# Mutations in a minibinder for a cyanobacterial SH3b domain

## The starting design

The starting design was a helical minibinder of 69 residues, modelled against an SH3b domain-containing protein from Cyanophyceae.

Target sequence: MSDCNVRIVGRERGTRVNLRDGAGTEYSSPSYLLVGQYVNMLNNASGNRISREDSEGYTWYYVEYEPSATRGWLREDFIAPRCS

Starting binder sequence: GPLPPDQEPASPVFRYFYQNEDSLSIADLEAIIRELRRGREGESPQHQDQYDNVAREAEELKAAKRAAQ

Modelled complex:
């Protein structure tokens, strides 16, 4: 199982991007990532990318910032498409 | 109404570090690291993680700049 390491994108480098407890803005955001950091997109036990759609049709991915083992959900528009 | 963006304004120190990496001197990086250490006070443990993560990146950049001198 290969991890997918991708760059967080957004308005400008250093911008805070909320890292949510679930797929949707209705979930709490106890932590954040920064535009310019890299994260691993996590897969389930079957080797498929962990993803969910929110109530508005946006896809969210479950990610990990490895240096601090920080995990949470990010909406697709904050992730550079670097993996197949 | 439209969903708010999941973006918040950068803390000034995060913005300064990430937008100026190529031009920051070692002295600038030392000042940034001090500010990151100070700025983590009063933050939740999860928010402190990012101050510590950026400080680690700044230390690594400082080491790289010294090696290139």
């Amino acid at each position: 199982m290969s991890d997918c390491n991708v760059r967080i994108v957004g308005r400008e480098r250093g911008t805070r991007v909320n890292l949510r407890d679930g797929a949707g803005t209705e979930y709490s955001s106890p932590s954040y990532l920064l535009v310019g950091q890299y994260v691993n997109m996590l897969n389930n036990a079957s080797g498929n990318r962990i993803s969910r759609e929110d109530s508005e049709g946006y896809t969210w991915y479950y990610v990990e910032y490895e240096p601090s083992a920080t995990r949470g959900w990010l909406r697709e528009d904050f992730i550079a498409p670097r993996c197949s | 109404g439209p969903l708010p963006p999941d973006q918040e304004p950068a803390s000034p120190v995060f913005r300064y570090f990430y937008q100026n990496e190529d031009s920051l001197s070692i002295a600038d990086l030392e000042a940034i690291i001090r500010e990151l250490r100070r700025g983590r006070e009063g933050e939740s443990p999860q928010h402190q993680d990012q101050y510590d993560n950026v400080a680690r990146e700044a230390e690594e950049l400082k080491a790289a700049k010294r090696a290139a001198q």

The binder's N-terminal loop ran along a target strand, with D6 and E8 forming backbone hydrogen bonds to target N18 and R16. Helix 1 laid F14 and Y18 against the surface around target L34, while helix 3 reached target Y32, Q37 and Y65. All structures and binding effects here are computed estimates that would need to be confirmed by experiment.

Each design was made from, and compared with, the current lead. Mutations always refer to the binder, and target residues are labelled as such.

## Helix 3 and the N-terminal loop

The first design carried Q50F in helix 3, where the glutamine lay against target Y32 and hydrogen-bonded to its backbone and to target Q37. Introducing Q50F sharply lowered the predicted affinity. The complex could not be modelled reliably, but phenylalanine cannot make those hydrogen bonds, and their loss was a plausible cause. The starting design remained the lead.

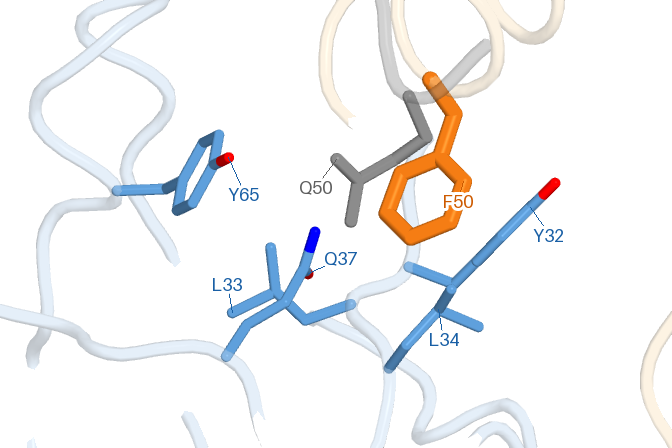
Q50F beside target Y32, Q37 and Y65, with the old side chain in gray, the new one in orange and target residues in blue. Each close-up shows one of several predicted models, with close polar atoms joined by dashes; some don't hold up in repeat predictions, and the text doesn't count them.

Q7E altered a loop residue that touched target G10, T15 and F78 and hydrogen-bonded to the backbone of target R11. Relative to the current lead, it appeared to favor complex formation in the model, and it was carried forward. The glutamate kept those contacts and added hydrogen bonds to target T15 and the target E12 backbone, while binder E8 gained a salt bridge to target R16. A carboxylate probably suited the backbone amides of this arginine-rich stretch.

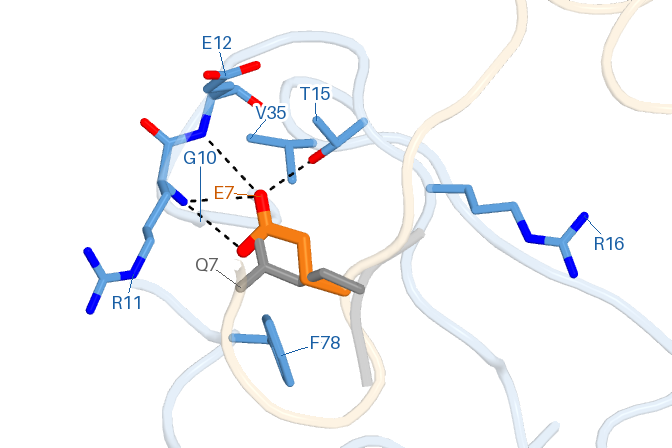
Q7E among target G10, R11, E12, T15 and F78.

P4K/E7A replaced that glutamate together with a proline resting on target F78. Following these mutations, the binder was predicted to bind less tightly, and both were dropped. K4 formed a salt bridge with target D77, but A7 retained only the contact with target F78. The lost hydrogen bonds may have outweighed the new ion pair, although the mutations were not tested separately.

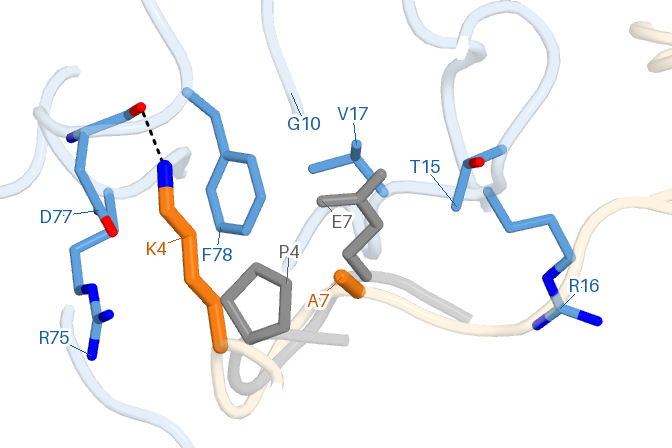
P4K/E7A near target T15, D77 and F78.

## Helix 1 and the loops

E21K reversed the charge of a helix 1 residue that was paired with target R13. Introducing it left the predicted affinity about the same, and the lead was unchanged. The lysine found no lasting partner, suggesting that the original salt bridge had contributed little.

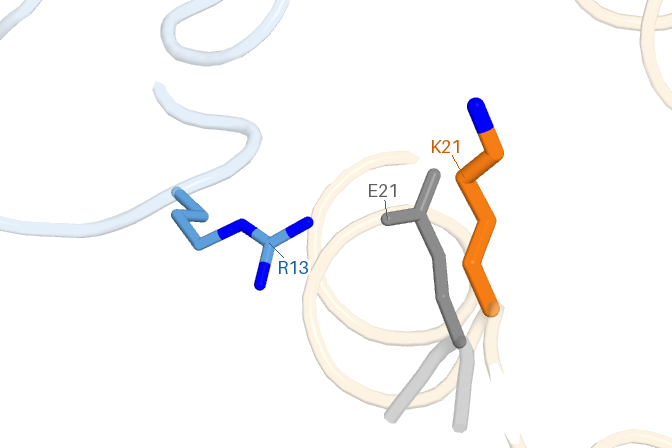
E21K beside target R13.

A10G/R15E changed a loop alanine touching target T15 and R16 and a helix 1 arginine that, in the current lead, touched target G14. The pair seemed to favor the modelled complex, and this design became the lead. G10 only grazed the target, E15 still met target G14, and binder F14 now reached it too, although binder E8 lost its salt bridge. Glycine may have let the loop settle better, or removing a positive charge may have suited the nearby target arginines. Neither mutation could be credited alone.

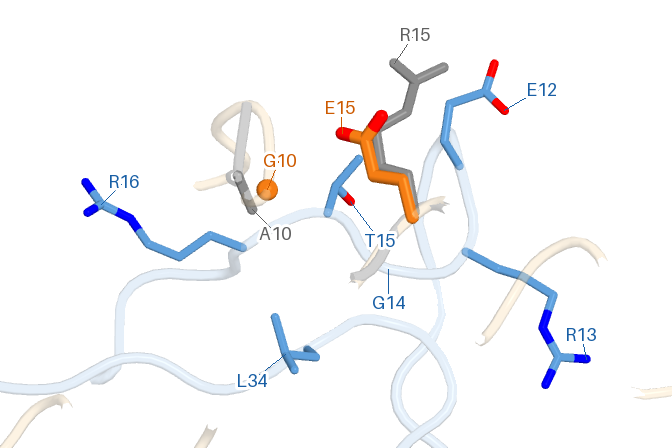
A10G/R15E near target E12, G14, T15 and R16.

D6S altered the loop aspartate that paired with the backbone of target N18, lay against target N18 and F78, and formed a salt bridge with target R20. With D6S, the binder was expected to bind less tightly, so the aspartate was retained. Serine preserved the backbone pairing but offered target R20 only a hydrogen bond and lost the packing. Both the charge and the size of aspartate probably mattered.

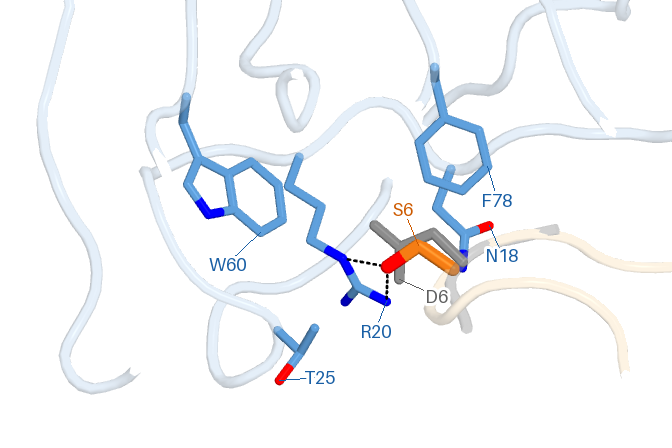
D6S among target N18, R20 and F78.

E41R lay in a loop with no persistent contact with the target. Introducing it kept the computed affinity roughly level, and it was not adopted. The arginine also stayed clear of the target, which likely explained the indifference to charge.

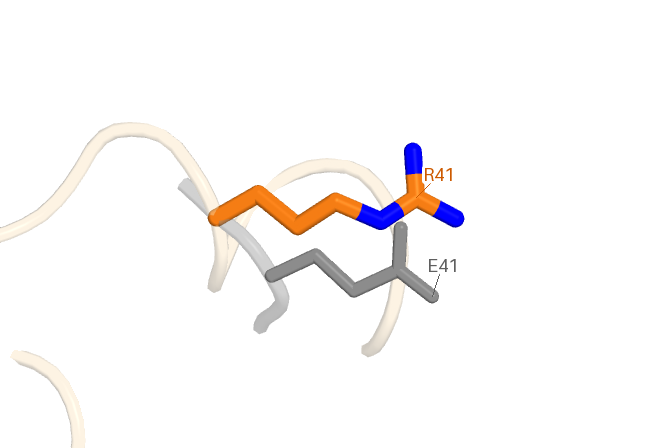
E41R, with no target residue close enough to be drawn.

## The helical face and its adjoining loop

Y18Q/Q50H changed both contacting helices. Y18 had covered target R13, G14 and L34, while Q50 had touched target Y32 and L34 and hydrogen-bonded to target Y32 and Q37. Relative to the current lead, the pair was predicted to disfavor complex formation strongly and was discarded. No dependable binding arrangement emerged. Loss of the aromatic surface, disruption of the glutamine's hydrogen bonds, or both could have been responsible.

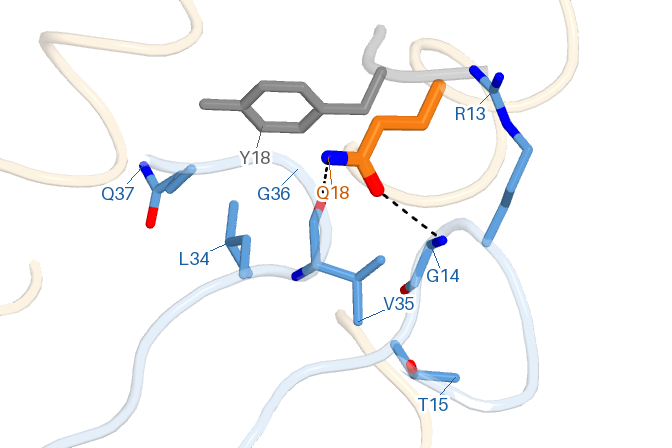
Y18Q, one mutation of the pair, near target R13, G14, L34 and Q37.

G10A/E15F restored alanine where glycine had skimmed target G14, T15 and R16, and replaced the glutamate beside target G14. Following these mutations, the binder was predicted to bind far less tightly, and the lead stood. A10 touched target T15 and F15 touched target G14 and T15, but binder F14 lost its contact with target G14. Since earlier leads had accommodated alanine, the phenylalanine was the likelier cause, though this was not isolated.

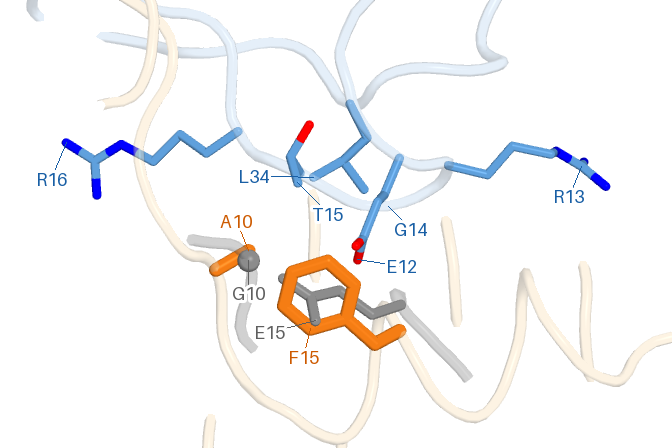
G10A/E15F near target G14, T15 and R16.

K65R exchanged basic residues at a helix 3 position that did not engage the target. Introducing it left the predicted affinity essentially unchanged, and lysine was kept. The arginine made no stable contact either, and a hydrogen bond that appeared between binder N53 and target S68 brought no evident benefit.

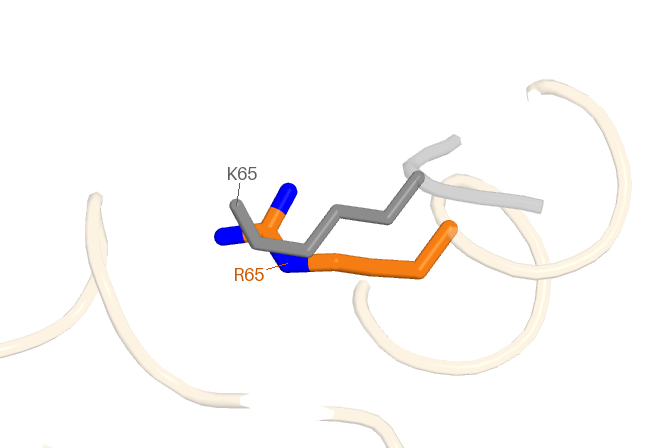
K65R, with no target residue within drawing range.

## The N-terminal loop and the strand around target R16

P4L replaced a loop proline that, in the current lead, no longer held a contact with the target. The mutation appeared to favor the computed complex and was carried forward. Leucine reached target F78 and R11, while binder N53 gained a hydrogen bond to target S68 and binder Y18 lost its backbone bond to target R13. The longer nonpolar side chain probably helped by covering the phenyl ring and the aliphatic part of the arginine.

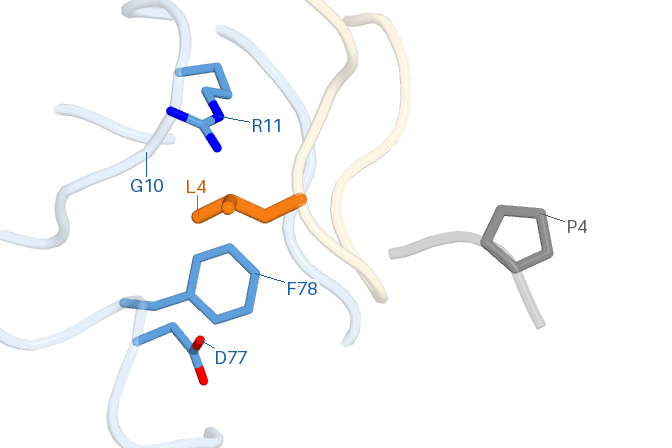
P4L near target R11 and F78, with the earlier binder laid onto the new pose.

G10E placed an acidic side chain where glycine had lightly brushed target G14, T15 and R16. Following G10E, the binder was expected to bind much less tightly, and glycine was retained. The glutamate formed a salt bridge with target R16, but binder L4 lost target R11, and binder D6 and N53 lost hydrogen bonds to target N18 and S68, respectively. A long side chain here may have displaced the loop.

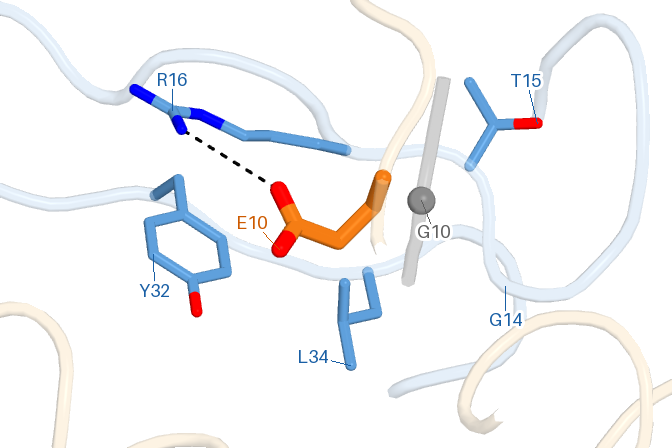
G10E beside target G14, T15 and R16.

F14Y added a hydroxyl to the helix 1 ring resting on target Y32 and L34. Introducing it raised the predicted affinity, and this design became the lead. Tyrosine kept both contacts, touched target G14 and hydrogen-bonded to target Y32. In helix 3, Q50 shifted from target L34 to L33, and E57 gained a hydrogen bond to target Q37. The likely advantage was a polar bond added without sacrificing aromatic packing.

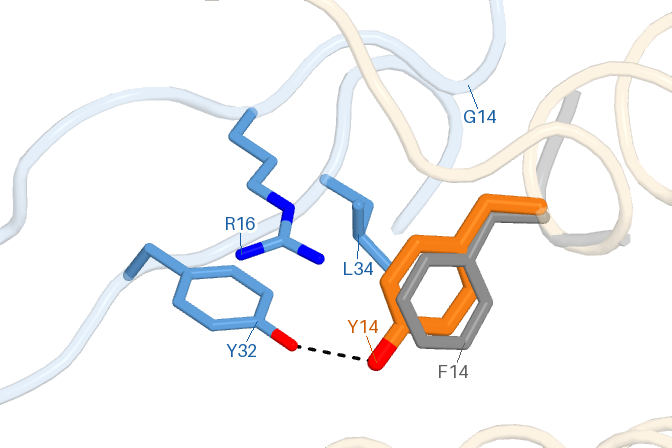
F14Y among target G14, Y32 and L34.

E8D/Y51E shortened the residue paired with the backbone of target R16 and replaced a tyrosine in marginal contact with target R16 and Y32. Relative to the current lead, the pair seemed to disfavor the modelled complex heavily and was not kept. The binder could not be placed with confidence, leaving the cause unresolved. Aspartate is less suited to strand geometry, and Y51 may have supported the binder's own fold.

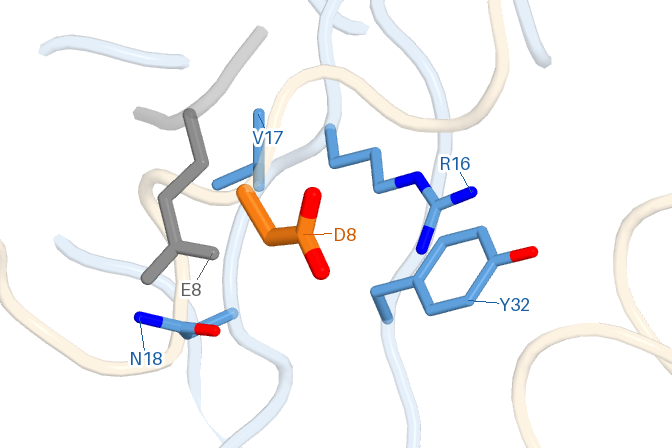
E8D near target R16, N18 and Y32, with the variant laid onto the earlier design's pose.

G10E was then introduced into the lead containing Y14, where glycine still only skirted target G14, T15 and R16. The resulting binder was again predicted to bind far less tightly and was set aside. E10 touched target Y32 and paired with target R16, but binder S11 lost its hydrogen bond to that arginine and binder Q50 lost target L33. In both backgrounds, the salt bridge apparently came at the expense of existing contacts.

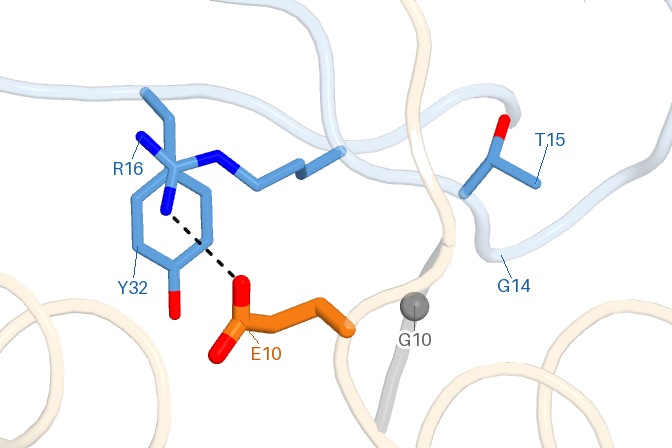
G10E in the Y14 background, near target T15, R16 and Y32.

E7Q/E8Q neutralized adjacent loop glutamates. E7 had touched target G10, R11, T15 and F78, and E8 had paired with the target R16 backbone. Introducing the pair lowered the predicted affinity, so the lead was unchanged. Q7 kept its hydrogen bonds but packed only against target F78, while Q8 kept the backbone pairing and added a bond to target N18. The result agreed with the earlier preference for glutamate at position 7, although position 8 may also have contributed.

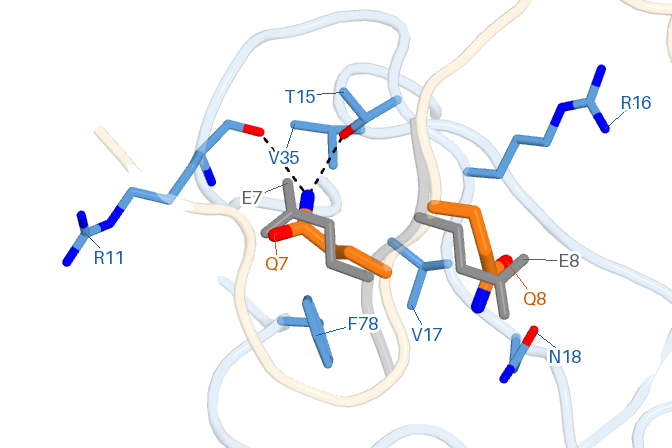
E7Q/E8Q near target R11, T15, R16, N18 and F78.

## The final complex

The best design carried P4L/Q7E/A10G/F14Y/R15E. It had a confidently modelled interface and was predicted to bind far better than the starting design.

Final binder sequence: GPLLPDEEPGSPVYEYFYQNEDSLSIADLEAIIRELRRGREGESPQHQDQYDNVAREAEELKAAKRAAQ

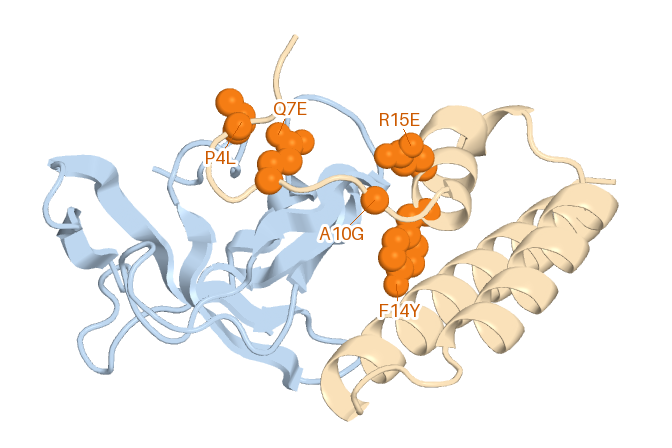
The final complex, with the target in pale blue, the binder in pale orange and side chains that differ from the start as orange spheres.

## What the target favored

The predictions favored an acidic binder loop paired with the backbone of target R16 and N18. Aspartate at position 6 engaged target R20, glutamate at 7 bonded to target T15 and the target R11 backbone, and leucine at 4 covered target F78. Position 10 was best kept small, with glycine in the best design.

On the helices, the models favored tyrosine at binder position 14, against target Y32 and L34. They also supported keeping tyrosine at 18, over target G14 and L34, and glutamine at 50, bonded to target Y32 and Q37. The evidence for Y18, E8, E15 and Y51 came only from paired mutations, and the contacts did not explain any benefit of E15, which lay near the like charge of target E12.

The changes to avoid, according to the predictions, were phenylalanine at binder position 50, glutamate at 10 and loss of the acidic side chains at 6 and 7. A new salt bridge was no advantage when established contacts were lost with it, and the substitutions tried at binder positions 21, 41 and 65 made little computed difference.